# Editing a minibinder against a Bacillota histidine kinase

The target is a histidine kinase from Bacillota.

Target sequence: MKVKDRMTPNPYTTSPETSVGDTWRLMNEHKLSRLPVLDRGKLVGILTRTDFGSRPDLNFRGTSIATRYFSNEQEQLLNKVKVRDILPQDQSLITISPDAYVEQAAKLLRDNKIGGLPVVDDNGKLLGIITQTDVFDAFLDLLAINRKGARINLRVADTPEALVQIGQILGKYGVKIENLVTMEIKGEEHLMILRINTTDSKPIVDDFKAGGFKVESVIVKQ

Starting binder sequence: SSSSSLSFKGLDELLDEIIEFIVDLFVFLVENDNDPDDQSDMKKRAKEFISALEDLLGGDGKSEYVEEQLEVLEIMLIVLELREER

This is the structural model for those sequences.
């Protein structure tokens, strides 16, 4: 899976010259946790909701839905304070290519302790944002979490003979493989995460056990 | 137990924290780091978050998103546990 397949393309943005008030309203309207900052088309930063707390005189923390009306003085201040006045000056700008893999995005998110990455092309043009939630959604698809049928988690030796035996067992019952993922565990073994198109999994599980496979778990979704 | 951190956090903040952990755990599993202290910490944290998600599912509101996070974590915990075995 590539970053371009999971990112939010053409994200909402702001500029250094945009008022803090307008920017805060934009983020709330679209429920945004972060917002790329473009200066004349160039990515210069990422604004987060916590960056608004850098100006306590703006009192964003005390605002409730019932008190979203600002005083005339607050409204004037919100119009005068610009994004450049609250954007962190010493922030490292960590970005990723649209052609990178989602696993690379996950590593950058962890290593830099950030919740989202601007996706830029070779010229630095902003193409999108990929977040921890986008990475998680990619994992849901990879593992076929929401598909009906049986998920069988079994230990498989990394040999062609093991794969042939699994195929013969499944073929005996005429079931289809909806999804198959392997994760390295220990030695030359993998955990095979197998999803099949039947809920009647017991005879298949019994045949796997009789064949010498260790079945770690079975989850059936109607 | 007096878990004031749960009563202090909103549901959305907890689910975001669990997603952050799932991403961190995925990277840990891909790197296949065998540091025993790190592995023990990841397993302990995974079990704590699984318990929290199970508590949410036992409550009044059910969420497919909570179930999805739980299933992903359970799979990753299986991998962690099998890497500790001989």
């Amino acid at each position: 899976m590539k970053v371009k397949d999971r990112m939010t393309p053409n994200p909402y943005t702001t500029s250094p010259e945009t008022s803090v008030g307008d920017t805060w309203r934009l983020m709330n309207e679209h429920k945004l946790s972060r917002l790329p900052v473009l200066d004349r088309g160039k990515l210069v930063g990422i604004l987060t909701r916590t960056d608004f707390g850098s100006r306590p005189d703006l009192n964003f923390r005390g605002t409730s839905i019932a008190t979203r009306y600002f005083s005339n003085e607050q409204e004037q201040l919100l119009n005068k304070v610009k994004v450049r006045d609250i954007l962190p000056q010493d922030q490292s700008l960590i970005t990723i290519s649209p052609d990178a893999y989602v696993e690379q995005a996950a590593k950058l998110l962890r290593d830099n302790k950030i919740g989202g990455l601007p996706v830029v092309d070779d010229n630095g043009k902003l193409l999108g944002i990929i977040t921890q939630t986008d990475v998680f959604d990619a994992f849901l698809d990879l593992l076929a979490i929401n598909r009906k049928g049986a998920r069988i988690n079994l230990r498989v030796a990394d040999t062609p003979e093991a794969l042939v035996q699994i195929g013969q067992i499944l073929g005996k019952y005429g079931v289809k493989i909806e999804n198959l993922v392997t994760m390295e565990i220990k030695g030359e073994e993998h955990l095979m995460i197998l999803r099949i198109n039947t809920t009647d999994s017991k005879p298949i599980v019994d045949d796997f056990k009789a064949g010498g496979f260790k079945v770690e778990s079975v989850i059936v979704k109607q | 137990s007096s878990s004031s951190s749960l009563s202090f956090k909103g549901l959305d903040e907890l689910l975001d924290e669990i997603i952050e952990f799932i991403v961190d755990l995925f990277v840990f599993l891909v790197e296949n780091d065998n540091d025993p202290d790190d592995q023990s910490d990841m397993k302990k944290r995974a079990k704590e978050f699984i318990s929290a998600l199970e508590d949410l599912l036992g409550g009044d509101g059910k969420s497919e998103y909570v179930e999805e996070q739980l299933e992903v974590l359970e799979i990753m915990l299986i991998v962690l546990e099998l890497r500790e075995e001989r």

Every structure and binding outcome here is computed, and none has been measured.

## Round 1: Glu68Leu

What does Glu68Leu, in the binder's third helix, do?

It is predicted to destabilize the complex, so the starting design remains the current lead. Glutamate lies against the target's Leu140 and Ile145 and hydrogen-bonds to Asn146. Leucine still touches Leu140 and Asn146, but loses Ile145 and has no polar tip for the hydrogen bond, which probably explains the cost.

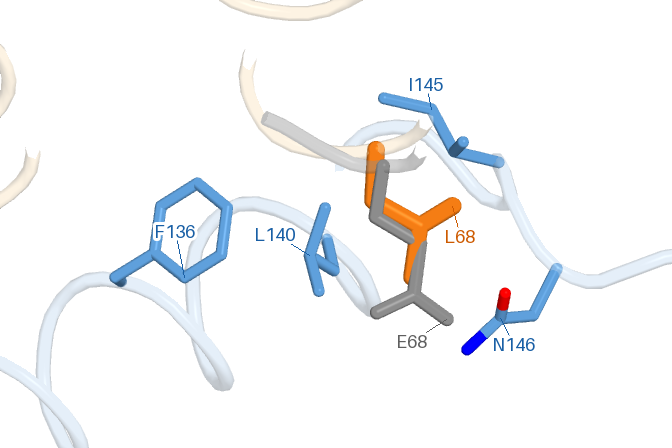
Glu68Leu beside the target's Leu140, Ile145 and Asn146, with the old side chain gray, the new one orange and target residues blue. The close-ups each come from a single predicted structure, whose polar contacts are dashed; the text follows the consensus of the predictions, so the two can differ.

## Round 2: Met76Phe

How does Met76Phe, further along that helix, fare?

The edit is predicted to stabilize the complex, and this design becomes the current lead. Methionine only grazes the target's Phe139, whereas phenylalanine nestles against Phe139, Leu143 and Met183. The broad, rigid ring seems to cover a hydrophobic patch that methionine leaves underused.

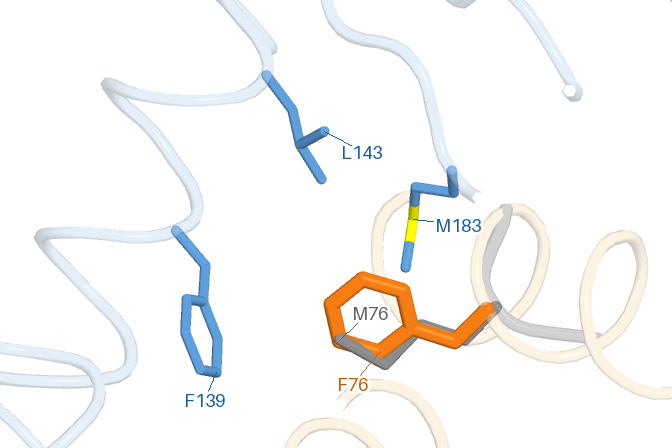
Met76Phe with the target's Phe139, Leu143 and Met183.

## Round 3: Ile19Asn

What follows from Ile19Asn in the binder's first helix?

A less stable complex is predicted, and the edit is dropped. Isoleucine rests on the target's Gln132 and Phe136. Asparagine keeps contact with Phe136 and hydrogen-bonds to the backbone of Gln132, but that bond apparently cannot make up for losing a hydrophobic side chain beside an aromatic ring.

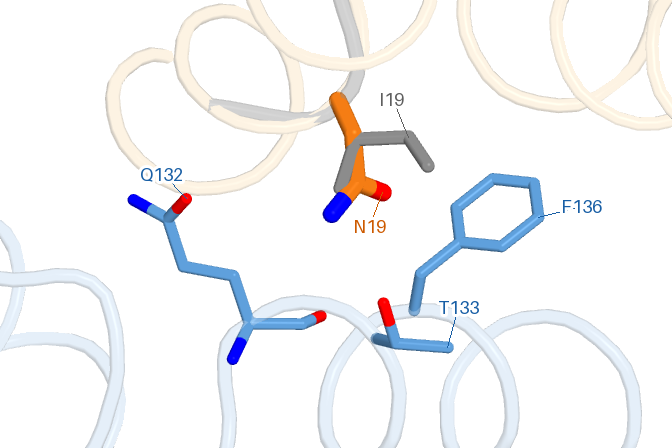
Ile19Asn with the target's Gln132, Thr133 and Phe136.

## Round 4: Val23Ile, Glu68Gln, Ile78Gln and Glu84Ser

What happens when Val23Ile, Glu68Gln, Ile78Gln and Glu84Ser come together?

The set is predicted to stabilize the complex, and all four edits pass into the current lead. In the first helix, Ile23 adds the target's Gln132 to valine's contacts with Ala106 and Val135. Gln68 preserves the hydrogen bond to the target's Asn146 that leucine could not make. Gln78 stays against the target's Leu191 and adds hydrogen bonds, impossible for isoleucine's side chain, to Asn153 and the Glu216 backbone. Ser84 gives up a faint contact with the target's Lys186.

Elsewhere, the binder's Glu71 gains a salt bridge to the target's Arg195, while a few packing contacts come and go. No single edit can be given the credit.

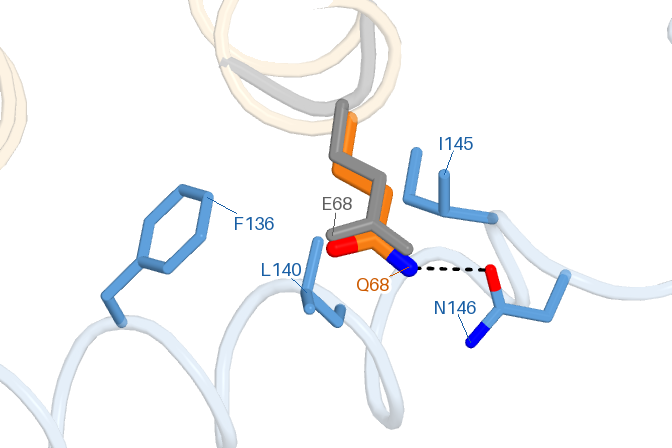
Glu68Gln with the target's Phe136, Leu140, Ile145 and Asn146.

## Round 5: Phe76Trp

What is the effect of Phe76Trp?

Predicted stability is about the same, so the current lead keeps phenylalanine. Tryptophan meets the same target residues, Phe139, Leu143 and Met183. The patch appears to have room for a larger ring without rewarding it.

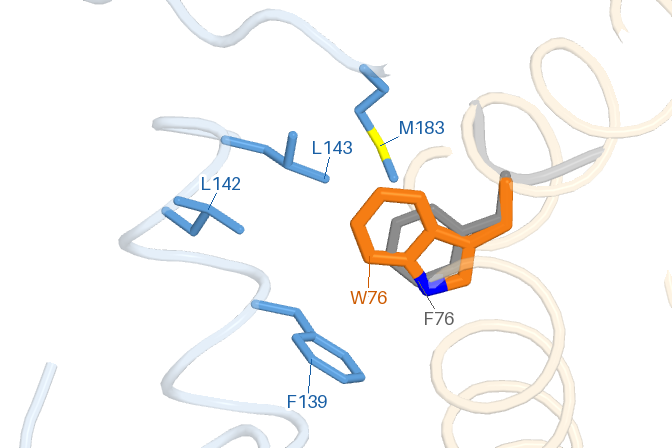
Phe76Trp with the target's Phe139, Leu142, Leu143 and Met183.

## Round 6: Asn32Gln, Ile75Val, Leu82Tyr and Arg83His

How does the binder take Asn32Gln, Ile75Val, Leu82Tyr and Arg83His?

They are predicted to destabilize the complex greatly, and none is kept. Loop position 32 only brushes the target's Glu184 either way, so the larger changes are in the third helix. The shorter Val75 retains the target's Leu143 but loses Arg151 and Ile193. Tyr82 trades the target's Leu191 and Glu216 for Arg155 and Lys186, and His83 bonds to the backbone of Ile185 instead of Glu184.

The links from the binder's Glu71 to Arg195 and Gln78 to Asn153 also vanish. The helix may sit less snugly on the target's strands, though the blame cannot be divided.

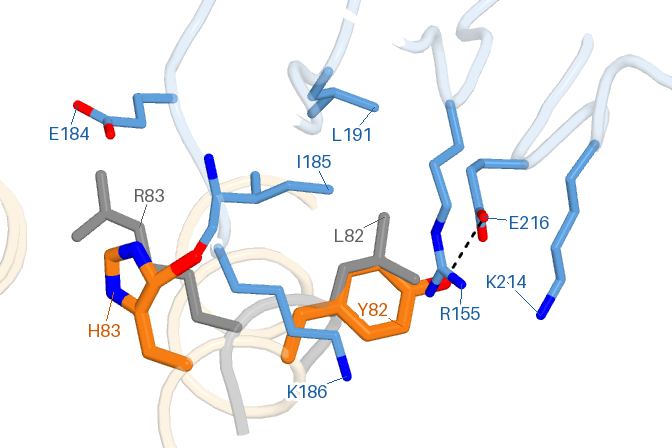
Leu82Tyr and Arg83His with the target's Arg155, Ile185, Lys186, Leu191 and Glu216.

## Round 7: Arg86Glu

What comes of Arg86Glu at the binder's C-terminus?

The predicted stability hardly moves, and the current lead stands. Both residues only skim the target's Lys186. An opposite charge might be expected to attract that lysine, but no salt bridge forms, perhaps because the chain end is exposed and mobile.

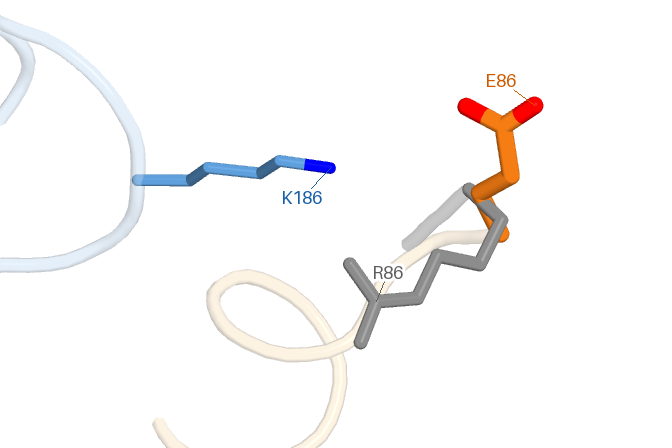
Arg86Glu with the target's Lys186.

## Round 8: Lys9Phe

And Lys9Phe, early in the first helix?

It leaves predicted stability essentially unchanged and is not carried forward. Neither side chain makes lasting contact with the target, so the new ring presumably has nothing to grip.

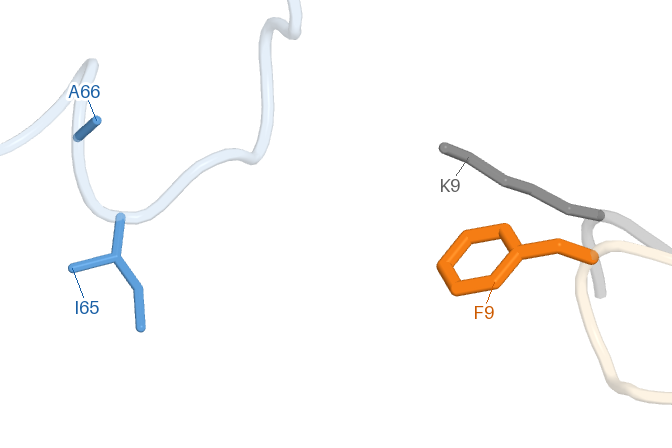
Lys9Phe with the target's Ile65 and Ala66.

## Round 9: Phe26Tyr, Glu31Asp, Glu64Phe and Tyr65Ile

Where do Phe26Tyr, Glu31Asp, Glu64Phe and Tyr65Ile leave the design?

They are predicted to destabilize the complex severely and are discarded. In the current lead's first helix, Phe26 lies against the target's Glu103, Ala106 and Phe139, and Glu31 pairs with Arg110. In the third, Tyr65 leans on the target's Phe136, and Glu64 grazes Asn146.

After the edits, the binder shifts and none of these positions holds a steady contact. An added hydroxyl at 26, a shorter reach at 31 or the missing ring at 65 could each contribute.

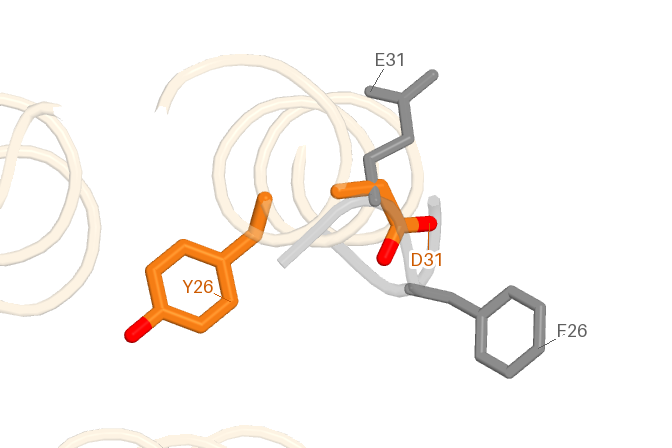
Phe26Tyr and Glu31Asp, with the old binder laid onto the new pose and no target residue near enough to draw.

## Round 10: Ile23Val, Glu64Met, Tyr65Glu and Glu71Asn

What do Ile23Val, Glu64Met, Tyr65Glu and Glu71Asn do jointly?

Strong destabilization is predicted, with no reliable placement of the binder, so the current lead stays. Val23 merely restores the starting residue, and position 64 has little contact to lose. The likelier causes are Glu65, which puts a charge where a ring meets the target's Phe136, and neutral Asn71, which cannot keep glutamate's salt bridges to the target's Arg151, Arg195 and Lys221.

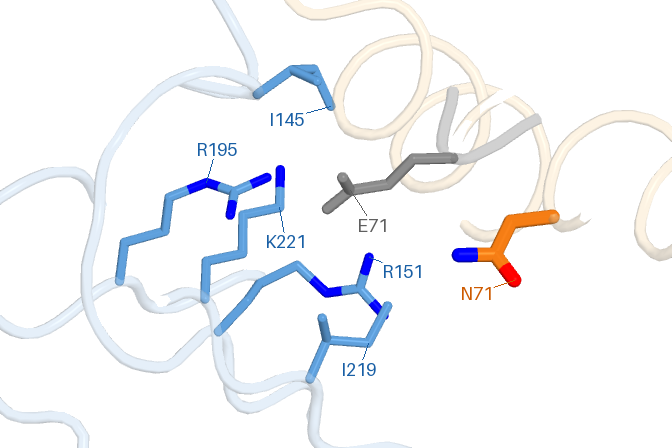
Glu71Asn laid onto the current lead's pose, with the target's Ile145, Arg151, Arg195, Ile219 and Lys221.

## Round 11: Ile22Val, Ile23Leu, Phe26Leu and Glu71Lys

What about Ile22Val, Ile23Leu, Phe26Leu and Glu71Lys?

This combination is predicted to destabilize the complex sharply and is set aside. No trustworthy pose emerges, so new contacts cannot be read. The first-helix edits shrink or reshape side chains that cover the target's Ala106, Val135, Phe136 and Phe139. Lys71 would bring a positive charge to the target's basic cluster, and either disruption could be responsible.

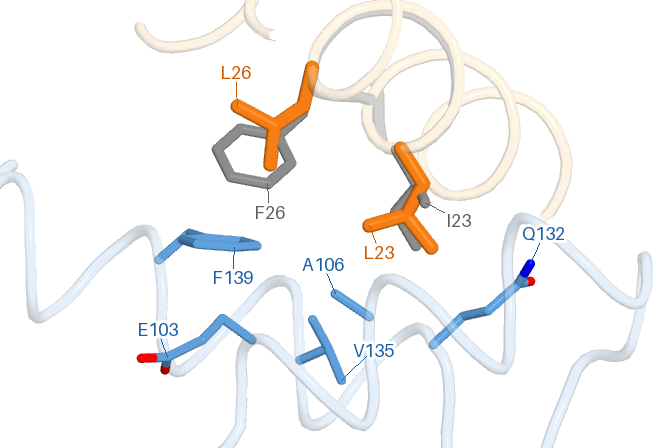
Ile23Leu and Phe26Leu with the target's Glu103, Ala106, Gln132, Val135 and Phe139.

## Round 12: Ile23Ala, Gln69Ile, Phe76Tyr and Gln78Leu

How do Ile23Ala, Gln69Ile, Phe76Tyr and Gln78Leu compare with the current lead?

The complex is predicted to be far less stable, and the edits go no further. Ala23 loses the target's Gln132 and Val135 and scarcely reaches Ala106. Ile69 touches the target's Phe136 as glutamine does, but Tyr76 loses Phe139. Leu78 keeps glutamine's neighbours without its hydrogen bonds, and the bond from the binder's Gln68 to Asn146 also goes. Thinner packing and fewer polar links plausibly add up.

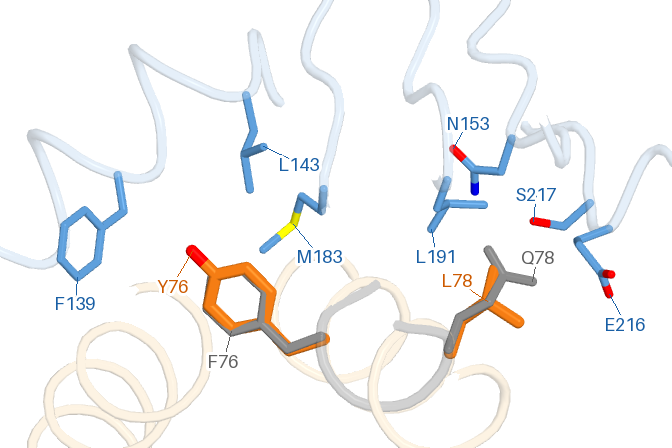
Gln78Leu and Phe76Tyr with the target's Phe139, Leu143, Asn153, Met183, Leu191 and Glu216.

## Round 13: Glu71Asp

What does Glu71Asp do on its own?

It is predicted to destabilize the complex greatly, leaving no dependable pose, and glutamate is retained. Aspartate has the same charge but is one carbon shorter. Glutamate's length is probably needed to lie along the target's Ile145 and reach Arg151, Arg195 and Lys221. With the earlier asparagine and lysine variants, this suggests that the position needs reach as well as negative charge.

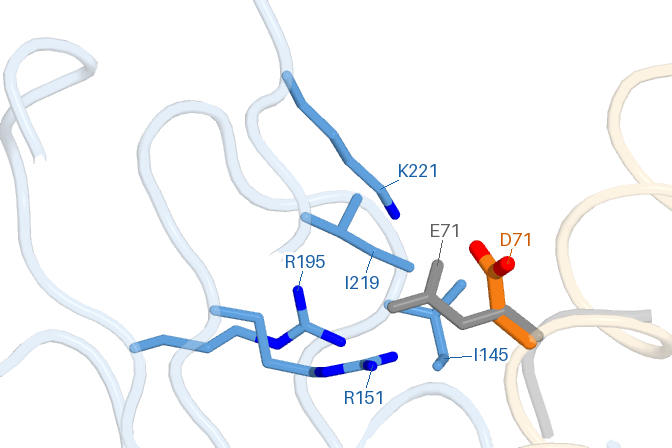
Glu71Asp laid onto the current lead's pose, with the target's Ile145, Arg151, Arg195, Ile219 and Lys221.

## Round 14: Tyr65Lys

How does Tyr65Lys turn out?

A large loss of stability is predicted, and the current lead keeps tyrosine. Its ring rests on the target's Phe136, whereas with lysine the binder cannot be placed with confidence. That contact alone hardly explains so large an effect, but a need for the ring would also fit the variants carrying isoleucine or glutamate here.

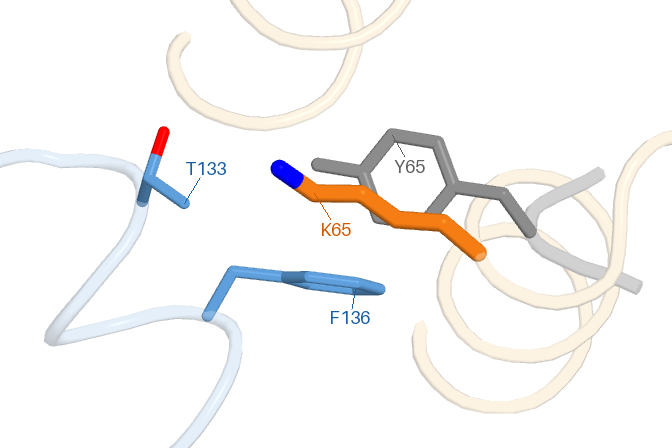
Tyr65Lys laid onto the current lead's pose, with the target's Thr133 and Phe136.

## Round 15: Asn32Glu, Gln69Tyr, Arg83Phe and Arg86Met

What results from Asn32Glu, Gln69Tyr, Arg83Phe and Arg86Met?

Together they are predicted to destabilize the complex and are not adopted. Glu32 brings a like charge near the target's Glu184. Phe83 still touches the target's Ile185 but loses arginine's hydrogen bond to the Glu184 backbone. Tyr69 contacts the target's Phe136, as glutamine does, while the binder's Tyr65 loses its hold there. These costs seem to outweigh Met86's new packing against the target's Lys186.

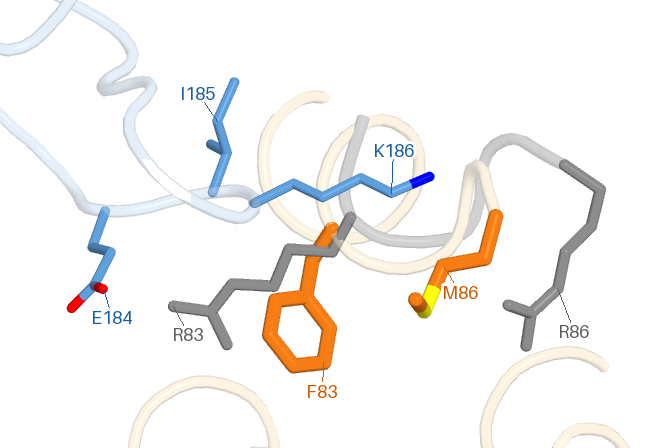
Arg83Phe and Arg86Met with the target's Glu184, Ile185 and Lys186.

## The final design

Which design is best overall?

It is the one from round 4, which carries Val23Ile, Glu68Gln, Met76Phe, Ile78Gln and Glu84Ser. It is predicted to form a more stable complex than the starting design, with a confidently modelled interface.

Final binder sequence: SSSSSLSFKGLDELLDEIIEFIIDLFVFLVENDNDPDDQSDMKKRAKEFISALEDLLGGDGKSEYVEQQLEVLEIFLQVLELRSER

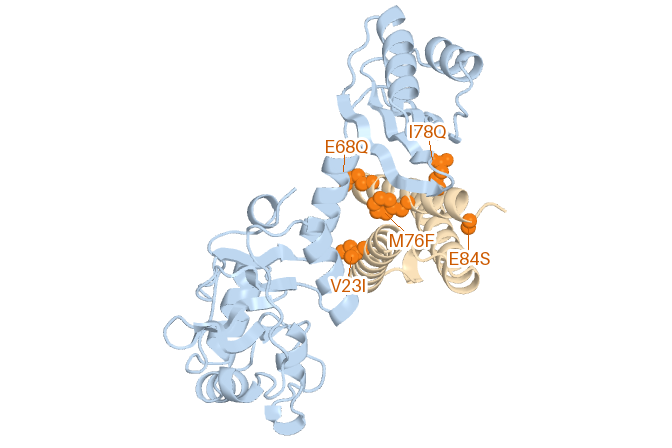
The final complex, with the target pale blue, the binder pale orange and side chains that differ from the start as orange spheres.

## What the target wants

What do the predictions favor in a binder?

They favor hydrophobic cover for the target's helical surface around Ala106, Val135, Phe136, Phe139 and Leu143. The binder supplies it through Ile19, Ile22, Ile23 and Phe26 in its first helix, and Tyr65, Val72 and phenylalanine or tryptophan at 76 in its third. Ile75, Val79 and Leu82 extend the packing onto the target's strands.

Among polar groups, they favor a full-length glutamate at binder position 71, facing the target's Arg151, Arg195 and Lys221, and a hydrogen-bonding side chain at 68 for Asn146. Gln78 and Arg83 add hydrogen bonds, while Glu31 and Glu85 pair with the target's Arg110 and Arg155, though none of these four is tested alone.

The clearest things to avoid are a shorter acid at binder position 71, lysine at 65, asparagine at 19 and leucine at 68. Combinations that shrink the hydrophobic core of the interface also fare badly, while the single edits at the peripheral positions 9 and 86 make little predicted difference.